The target is a PTS EIIB type-3 domain-containing protein from Vagococcus, and the sequence used may be one domain of it.

Target sequence: MKKAILIYGPTPILFGIGNNKKLVKAVQTKINEEGLHWEFDFDSTESDPEAILKQGNALIVVLPTLELTFDKSLLPQDQLLQLSSLEYHQNDISRIIAFMKKN

The site includes a loop carrying F15 and G16, nearby N19, a patch at P64 and T65, and a helical stretch with S85, L86, Y88, H89 and Q90. The binder is a 93-residue minibinder that faces this surface with its first two helices.

Starting binder sequence: MREERRRFFRIIRKFYNALERLAERLRGRDSEELEEAYDRFYTAYVAFRRVFVRLFFGDPGRRERRRYRESLLGLIARLLELEEELLRLIEEQ

Modelled complex:
Amino acid sequence: MKKAILIYGPTPILFGIGNNKKLVKAVQTKINEEGLHWEFDFDSTESDPEAILKQGNALIVVLPTLELTFDKSLLPQDQLLQLSSLEYHQNDISRIIAFMKKN
Amino acid sequence: MREERRRFFRIIRKFYNALERLAERLRGRDSEELEEAYDRFYTAYVAFRRVFVRLFFGDPGRRERRRYRESLLGLIARLLELEEELLRLIEEQ
């Protein structure tokens, strides 16, 4: 069972976060529908790259809000997926699922 | 104070709804120009939301409050410009 996480930001107070929950649910539903041996959930490390690395996540998905502010240089680049603003608002999970199928 | 927060929050919701509507209008369009314009609009929205949080939930001092209010007004103007630009580009393509 491999783990993937969504990096959504260090701020605990979010409003209008329905798209984040919608994204996570869509990926979880697709995982179950296709029998993929993956888990997908929200980041619990407060976006700390060292803690994220120590969790042994096989895929790290980063929201477009963090494209310029989250320090991705400390993470394995081949396990990192930066979502575009359009992917996010279109709830387009296809690159996430393709990664899970290939790995 | 509470009234001002409600007014800015309603503006946040209006621009968020616009982002969703425009994302749907862009579905299936393979245009780098449209995608870049959407990203500019989205980036300004994120900046606006961030300043809103700082003003109303960050406990700013008096001078900071004035600066944040001015920034919110400027970002509204910017968001209107970016939305209009994106709509124009959609009509052209």
């Amino acid at each position: 069972m491999k783990k993937a996480i969504l990096i959504y930001g260090p701020t605990p107070i979010l409003f209008g976060i329905g798209n984040n929950k919608k994204l996570v649910k869509a990926v979880q539903t697709k995982i179950n529908e296709e029998g993929l041996h993956w888990e997908f959930d929200f980041d619990s490390t407060e976006s700390d790259p060292e803690a994220i690395l120590k969790q042994g996540n096989a895929l790290i998905v980063v929201l477009p809000t963090l494209e310029l502010t989250f320090d991705k240089s400390l993470l394995p680049q081949d396990q990192l997926l930066q979502l575009s603003s359009l992917e996010y608002h279109q709830n387009d999970i296809s690159r996430i699922i393709a990664f899970m199928k290939k790995n | 104070m509470r009234e001002e927060r409600r007014r800015f929050f309603r503006i946040i919701r209006k621009f968020y709804n616009a982002l969703e509507r425009l994302a749907e209008r862009l579905r299936g369009r393979d245009s780098e120009e449209l995608e870049e314009a959407y990203d500019r609009f989205y980036t300004a929205y994120v900046a606006f939301r961030r300043v809103f949080v700082r003003l109303f939930f960050g406990d700013p001092g008096r001078r900071e409050r004035r600066r944040y209010r001015e920034s919110l007004l400027g970002l509204i103007a910017r968001l209107l410009e970016l939305e209009e630009e994106l709509l124009r580009l959609i009509e052209e393509q």

All structures and outcomes here are computational predictions, and none has been measured. Each variant is compared with the template, the best design up to that point. Mutations always refer to binder residues.

## Positions 26 and 27

What does L26->M/R27->S do to the starting design?

The modelled interaction gets much weaker, and the binder has no reliable placement. In the template, L26 at the end of helix 1 rests against target L86, while R27 in the following loop lies along target Q90 and hydrogen bonds to its backbone. Serine probably lacks that reach, and methionine is more flexible than leucine, but their effects cannot be separated.

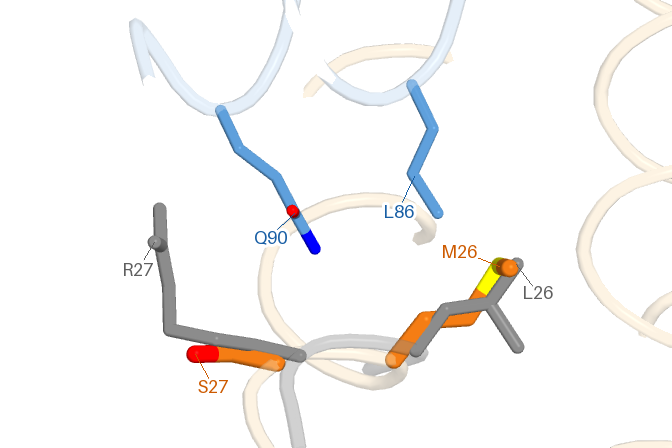
L26->M/R27->S is shown near target L86 and Q90, with old side chains gray, new ones orange and target residues blue. The close-ups each come from a single predicted structure, whose polar contacts are dashed; the discussion ignores those that don't recur across predictions.

## Position 16

How does the starting design respond to Y16->F?

The modelled interaction stays about the same. On helix 1, Y16 touches target N19 and H89 and hydrogen bonds to N19. Phenylalanine, lacking the hydroxyl, loses the bond but keeps the packing, which suggests the bond adds little net benefit here.

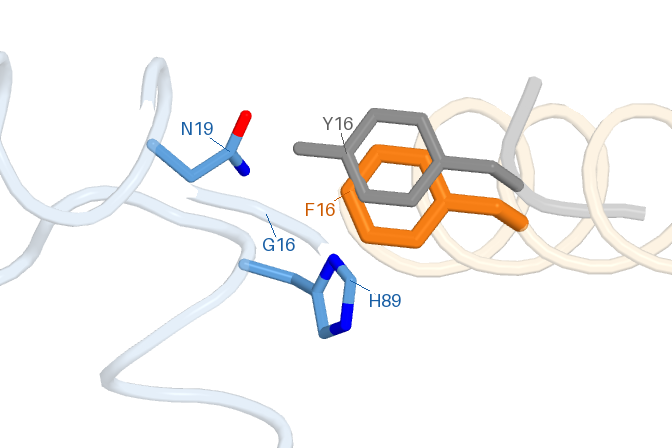
Y16->F is shown with target G16, N19 and H89.

## Positions 12, 20 and 38

What follows from I12->G/E20->N/Y38->F?

There is a predicted gain, and this variant becomes the template. On helix 1, E20 only grazed target N19 and H89, whereas N20 hydrogen bonds to both, as suits an amide that can donate and accept. G12 gives up most of isoleucine's contact with target F15. On helix 2, F38 loses tyrosine's bond to H89 but still lies against target S85, L86 and H89.

Elsewhere, target F15 exchanges binder R49, F52 and V53 for R13 and Y16, and binder Y42 gains a hydrogen bond to the backbone of target T65. The N20 bonds are a plausible contributor, but the credit belongs to the set.

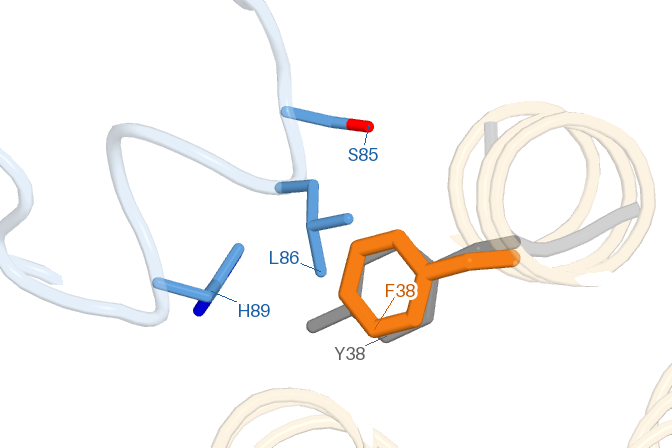
Y38->F is shown with target S85, L86 and H89.

## Positions 19 and 20

What happens with L19->E/N20->E?

The predicted loss is large, with no dependable docking arrangement. Binder L19 had supplied a nonpolar surface for target H89, and N20 had bonded to target N19 and H89. Adjacent carboxylates would be costly to bury, and glutamate cannot donate hydrogen bonds as asparagine does. The starting design docked with E20, so suspicion falls more on E19 or the pairing.

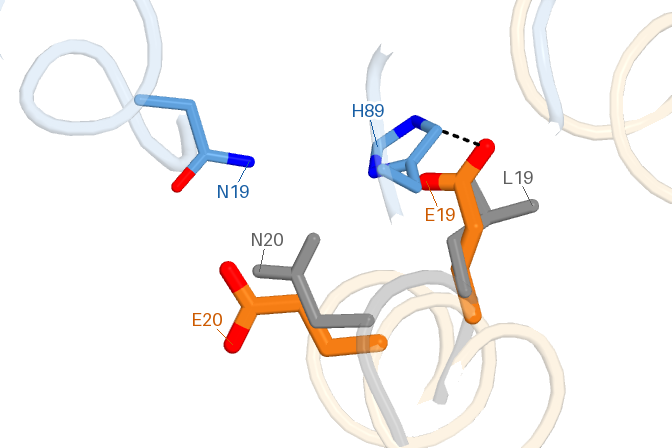
L19->E/N20->E is shown with target N19 and H89.

## Position 16 again

What does Y16->F do on the present template?

The modelled interaction gets much stronger, and the mutation is carried forward. Y16 lay against target F15, G16 and H89 and hydrogen bonded to N19. F16 keeps that packing and extends it to target N19 and Y88.

The same mutation made no clear difference earlier. Perhaps, with binder N20 now bonding to target N19, the hydroxyl is dispensable and a plain ring settles in better. A mutation's value can depend on its neighbours.

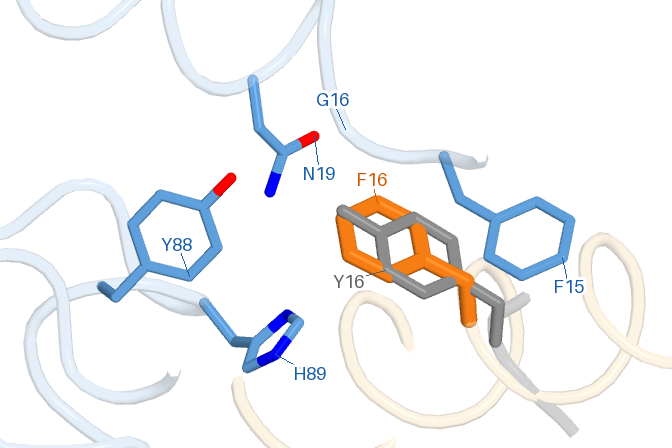
Y16->F is shown among target F15, G16, N19, Y88 and H89.

## Positions 13 and 19

How does R13->M/L19->S fare?

It brings a large predicted loss. Both helix 1 positions keep their partners, M13 touching target F15 and S19 touching target H89, but binder F38 loses contact with H89. Small, polar serine may leave the cluster around that histidine underfilled. Removing arginine's positive charge from beside the F15 ring could also contribute.

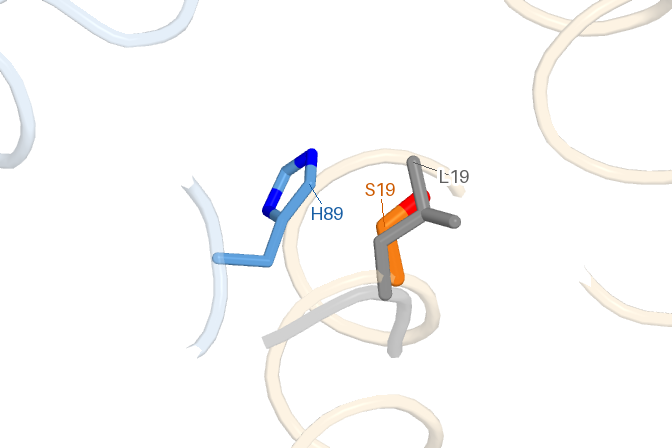
L19->S is shown beside target H89.

## Positions 23, 26 and 38

What is the effect of A23->Y/L26->Q/F38->S?

The modelled interaction weakens sharply, and the complex cannot be placed with confidence. In the template, A23 on helix 1 sits against target H89, its backbone bonding to target Q90. L26 touches target L86, and F38 spans S85, L86 and H89. Tyrosine may crowd the first spot while glutamine and serine strip nonpolar cover from the others, and any of these could matter.

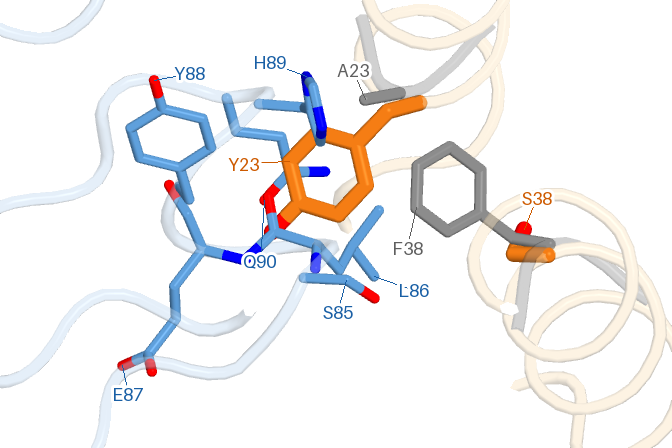
A23->Y and F38->S are shown near target S85, L86, H89 and Q90, with the variant laid onto the template's pose.

## Position 8

Does F8->Y change anything?

The predicted interaction is essentially unchanged, and the template stays. Neither ring at this helix 1 position makes lasting contact with the target, so the added hydroxyl has no evident partner there.

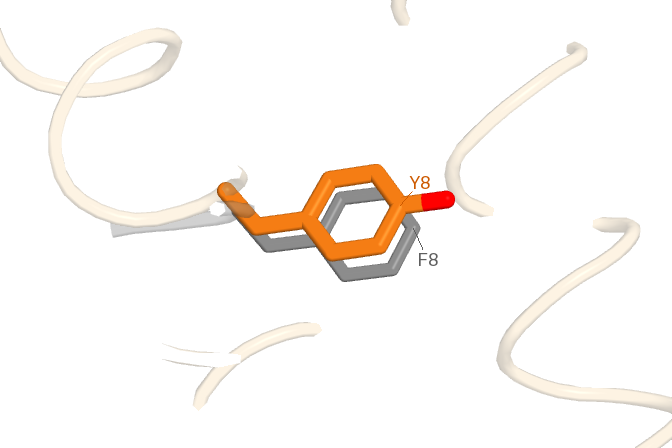
F8->Y is shown, with no target residue close enough to draw.

## Positions 16, 45 and 49

What comes of F16->S/Y45->I/R49->S?

The modelled interaction gets weaker. S16 hydrogen bonds to the backbone of target F15, G16 and I17, but lacks the ring's packing against N19, Y88 and H89. On helix 2, I45 touches target I17 where tyrosine touched F15. S49 bonds to the backbone of target L14 and meets F15, where arginine made only glancing contacts.

Binder F48 and F52 also reach target F15, while N20 loses its bonds to target N19 and H89. The new contacts along the loop apparently fail to repay those lost around N19 and H89.

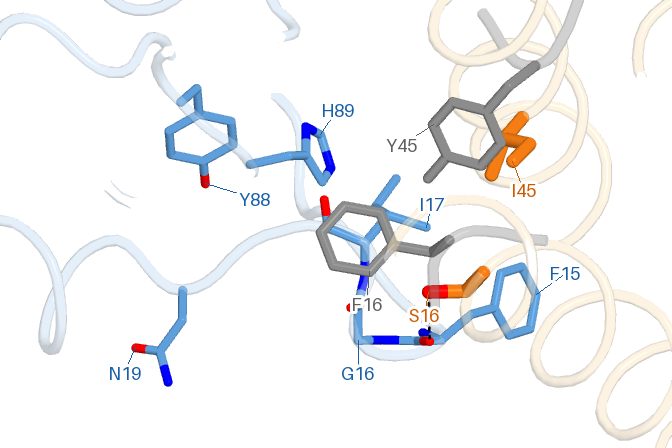
F16->S and Y45->I are shown with target F15, G16, I17, N19, Y88 and H89.

## Position 27

What does the conservative mutation R27->K do?

It gives a predicted loss. Lysine still lies along target Q90, but the hydrogen bond to that residue's backbone disappears. Since the charge is preserved, arginine's longer reach and broad hydrogen-bonding tip probably make the difference.

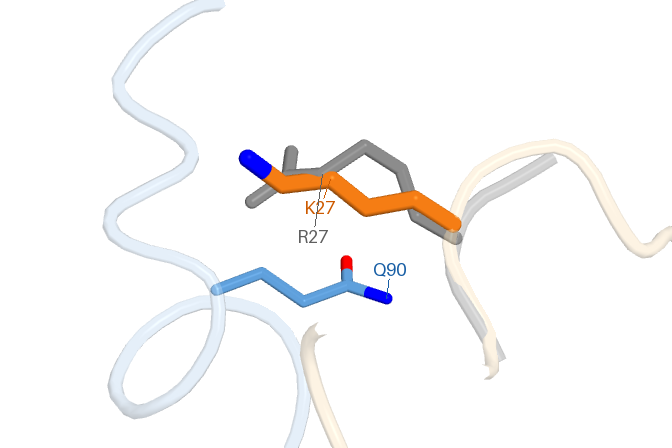
R27->K is shown beside target Q90.

## Position 38

How does the interface respond to F38->N?

The modelled interaction gets far weaker. Of the ring's partners, target S85, L86 and H89, asparagine retains only L86. The binder shifts on the target, and its E35 loses touch with L86. This lone mutation suggests that a broad ring at 38 helps seat helix 2, a job a short polar side chain does poorly.

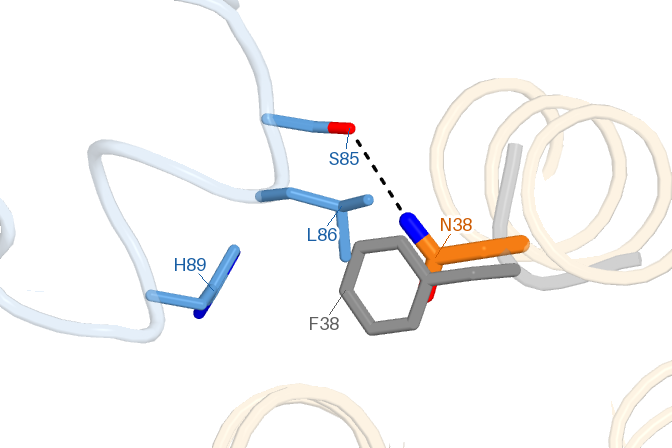
F38->N is shown with target S85, L86 and H89.

## Position 23

What results from A23->Q?

A large predicted loss results, leaving no trustworthy binding position. Alanine's methyl group sat against target H89, with the binder backbone close enough to bond to target Q90. That approach probably leaves no room for glutamine, and crowding would also fit the earlier variant with tyrosine here.

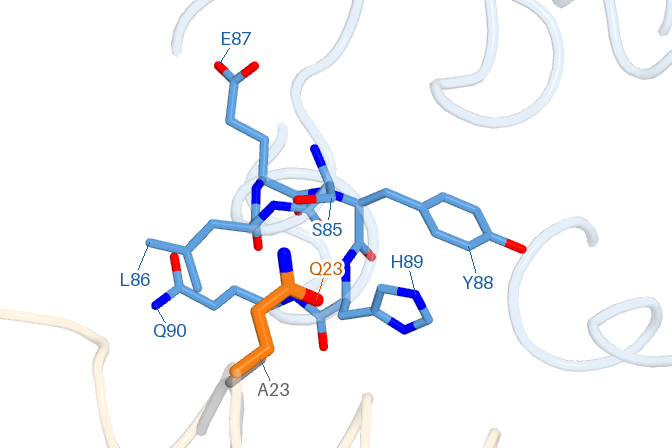
A23->Q is shown near target S85, L86, H89 and Q90, with the variant laid onto the template's pose.

## Positions 16, 23 and 45

Where does F16->N/A23->H/Y45->H lead?

The modelled interaction is much weaker, and its geometry is uncertain. The mutations remove the F16 ring from between target F15 and H89, enlarge A23 beside H89, and shrink the Y45 ring that touched F15. Likely crowding at 23 and lost packing at 16 could each account for this, so little can be concluded about H45.

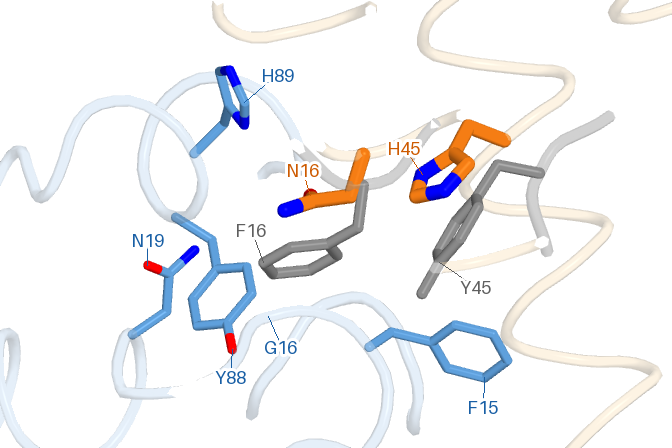
F16->N and Y45->H are shown with target F15, G16, N19, Y88 and H89.

## Position 27 again

How does R27->Y compare with the template?

The modelled interaction weakens. Tyrosine hardly reaches target Q90, giving up arginine's packing and its bond to the target backbone. As with lysine, the loss of that bond is a likely cause, and aromatic bulk does not appear to replace it.

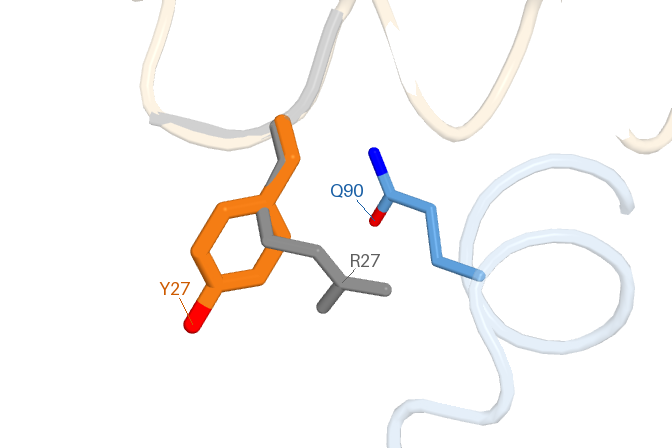
R27->Y is shown beside target Q90.

## Positions 9 and 45

What does F9->L/Y45->H do?

It yields a predicted gain and becomes the new template. L9 on helix 1 and H45 on helix 2 both touch target F15, as their larger predecessors did. Binder R13 now hydrogen bonds to the backbone of target L14, and binder R49 settles against F15. Smaller side chains may let the target loop nestle closer, though neither mutation is tested alone.

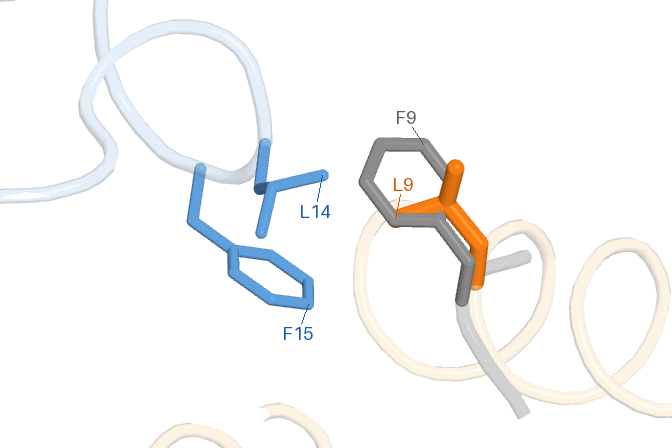
F9->L is shown with target L14 and F15.

## Position 49

What is the outcome of R49->Q?

The outcome is a predicted loss. Glutamine still touches target F15, but binder R13 loses its bond to the backbone of target L14. Arginine's length, or the attraction between its positive charge and an aromatic ring, may help hold this loop in place.

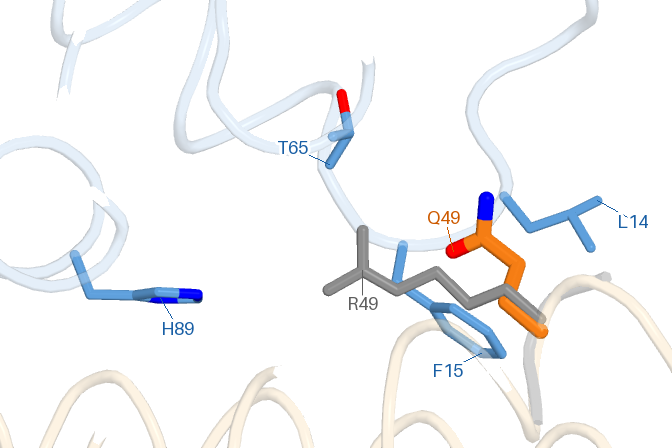
R49->Q is shown with target L14, F15, T65 and H89.

## Positions 9, 23 and 24

What happens with L9->F/A23->L/E24->Y?

The predicted loss is severe, and no convincing complex forms. F9 restores a residue that touched target F15 in earlier templates, making it an unlikely main cause. E24, on helix 1, had only brushed target Q90. The likeliest trouble is leucine crowding position 23 beside target H89, although Y24 may contribute.

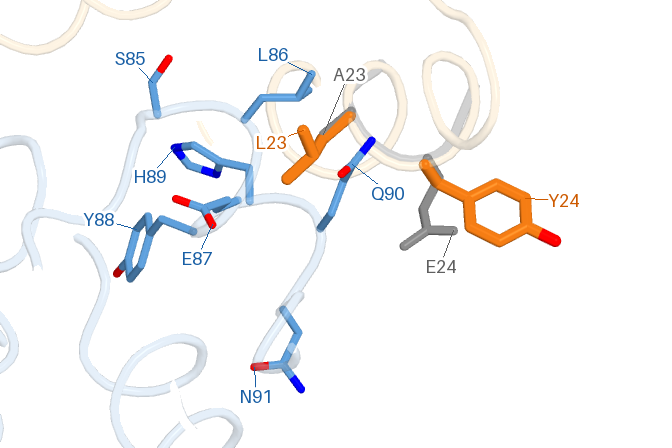
A23->L and E24->Y are shown near target H89, Q90 and N91, with the variant laid onto the template's pose.

## Position 54

Does R54->Q make a difference?

The modelled interaction holds roughly level, so the template is kept. Neither residue at this helix 2 position has persistent contact with the target, which probably explains why removing the charge matters so little.

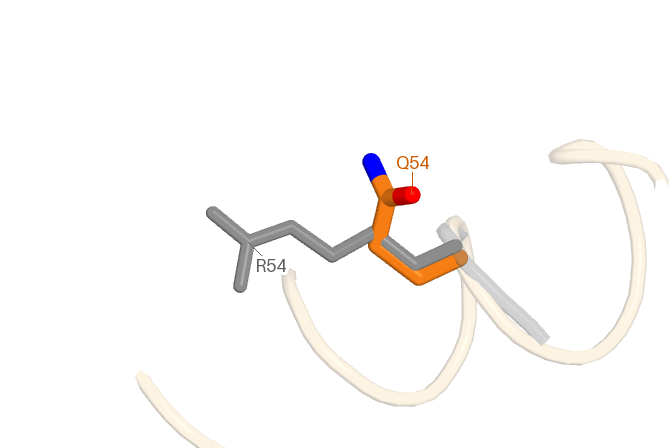
R54->Q is shown, with no target residue close enough to draw.

## Positions 8 and 24

What is the result of F8->Y/E24->M?

There is no clear predicted change, and neither mutation is kept. Y8 remains off the interface, while M24 rests on target Q90, which glutamate only brushed. Binder F57 gains contact with target P12, and binder R13 loses its bond to the backbone of target L14. These changes may offset one another, and losing the R13 bond evidently does not always bring a predicted loss.

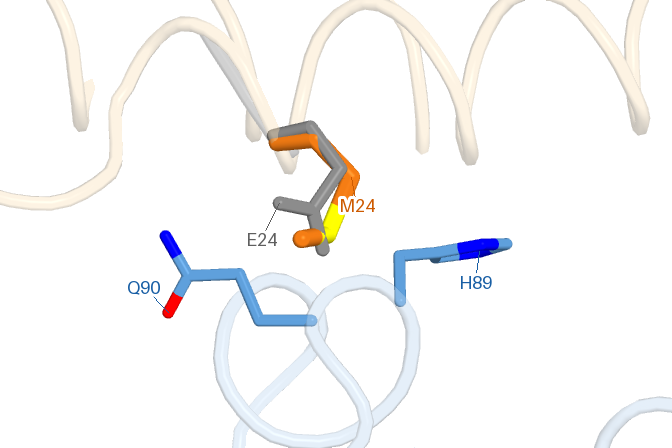
E24->M is shown with target H89 and Q90.

## The resulting design

The best design overall carries F9->L/I12->G/Y16->F/E20->N/Y38->F/Y45->H. Its modelled interaction is much stronger than the starting design's, and its interface is predicted with confidence.

Final binder sequence: MREERRRFLRIGRKFFNALNRLAERLRGRDSEELEEAFDRFYTAHVAFRRVFVRLFFGDPGRRERRRYRESLLGLIARLLELEEELLRLIEEQ

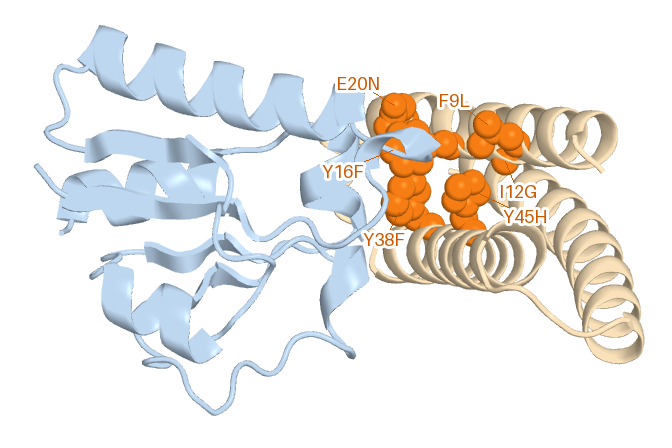
The whole final complex is shown with the target pale blue, the binder pale orange and side chains that differ from the start as orange spheres.

## What this target wants

The predictions favor close, largely nonpolar packing around target H89, supplied by binder F16, L19, A23, F38 and Y42. Single mutations support phenylalanine at 16 in the later setting, a broad ring at 38 and small alanine at 23. Support for leucine at 19, and at 26 against target L86, comes only from combined mutations.

Around that core, the predictions favor well-placed hydrogen bonds, most clearly from binder R27 to the backbone of target Q90. In the final model, binder N20 also bonds to target N19 and H89, D39 to target S85, and Y42 to the backbone of target T65, though none of these is tested alone.

Target F15 is surrounded by binder L9, R13, F16, H45, R49 and F52, with R13 bonding to the backbone of target I13 and L14. Here the predictions favor the smaller L9 and H45 as a pair, and arginine over glutamine at 49. The mutations tried at 8 and 54, away from the interface, make little difference.

The predictions argue against enlarging position 23, replacing arginine at 27, or putting small polar or charged side chains at 16, 19 and 38, where they give up nonpolar packing around target H89.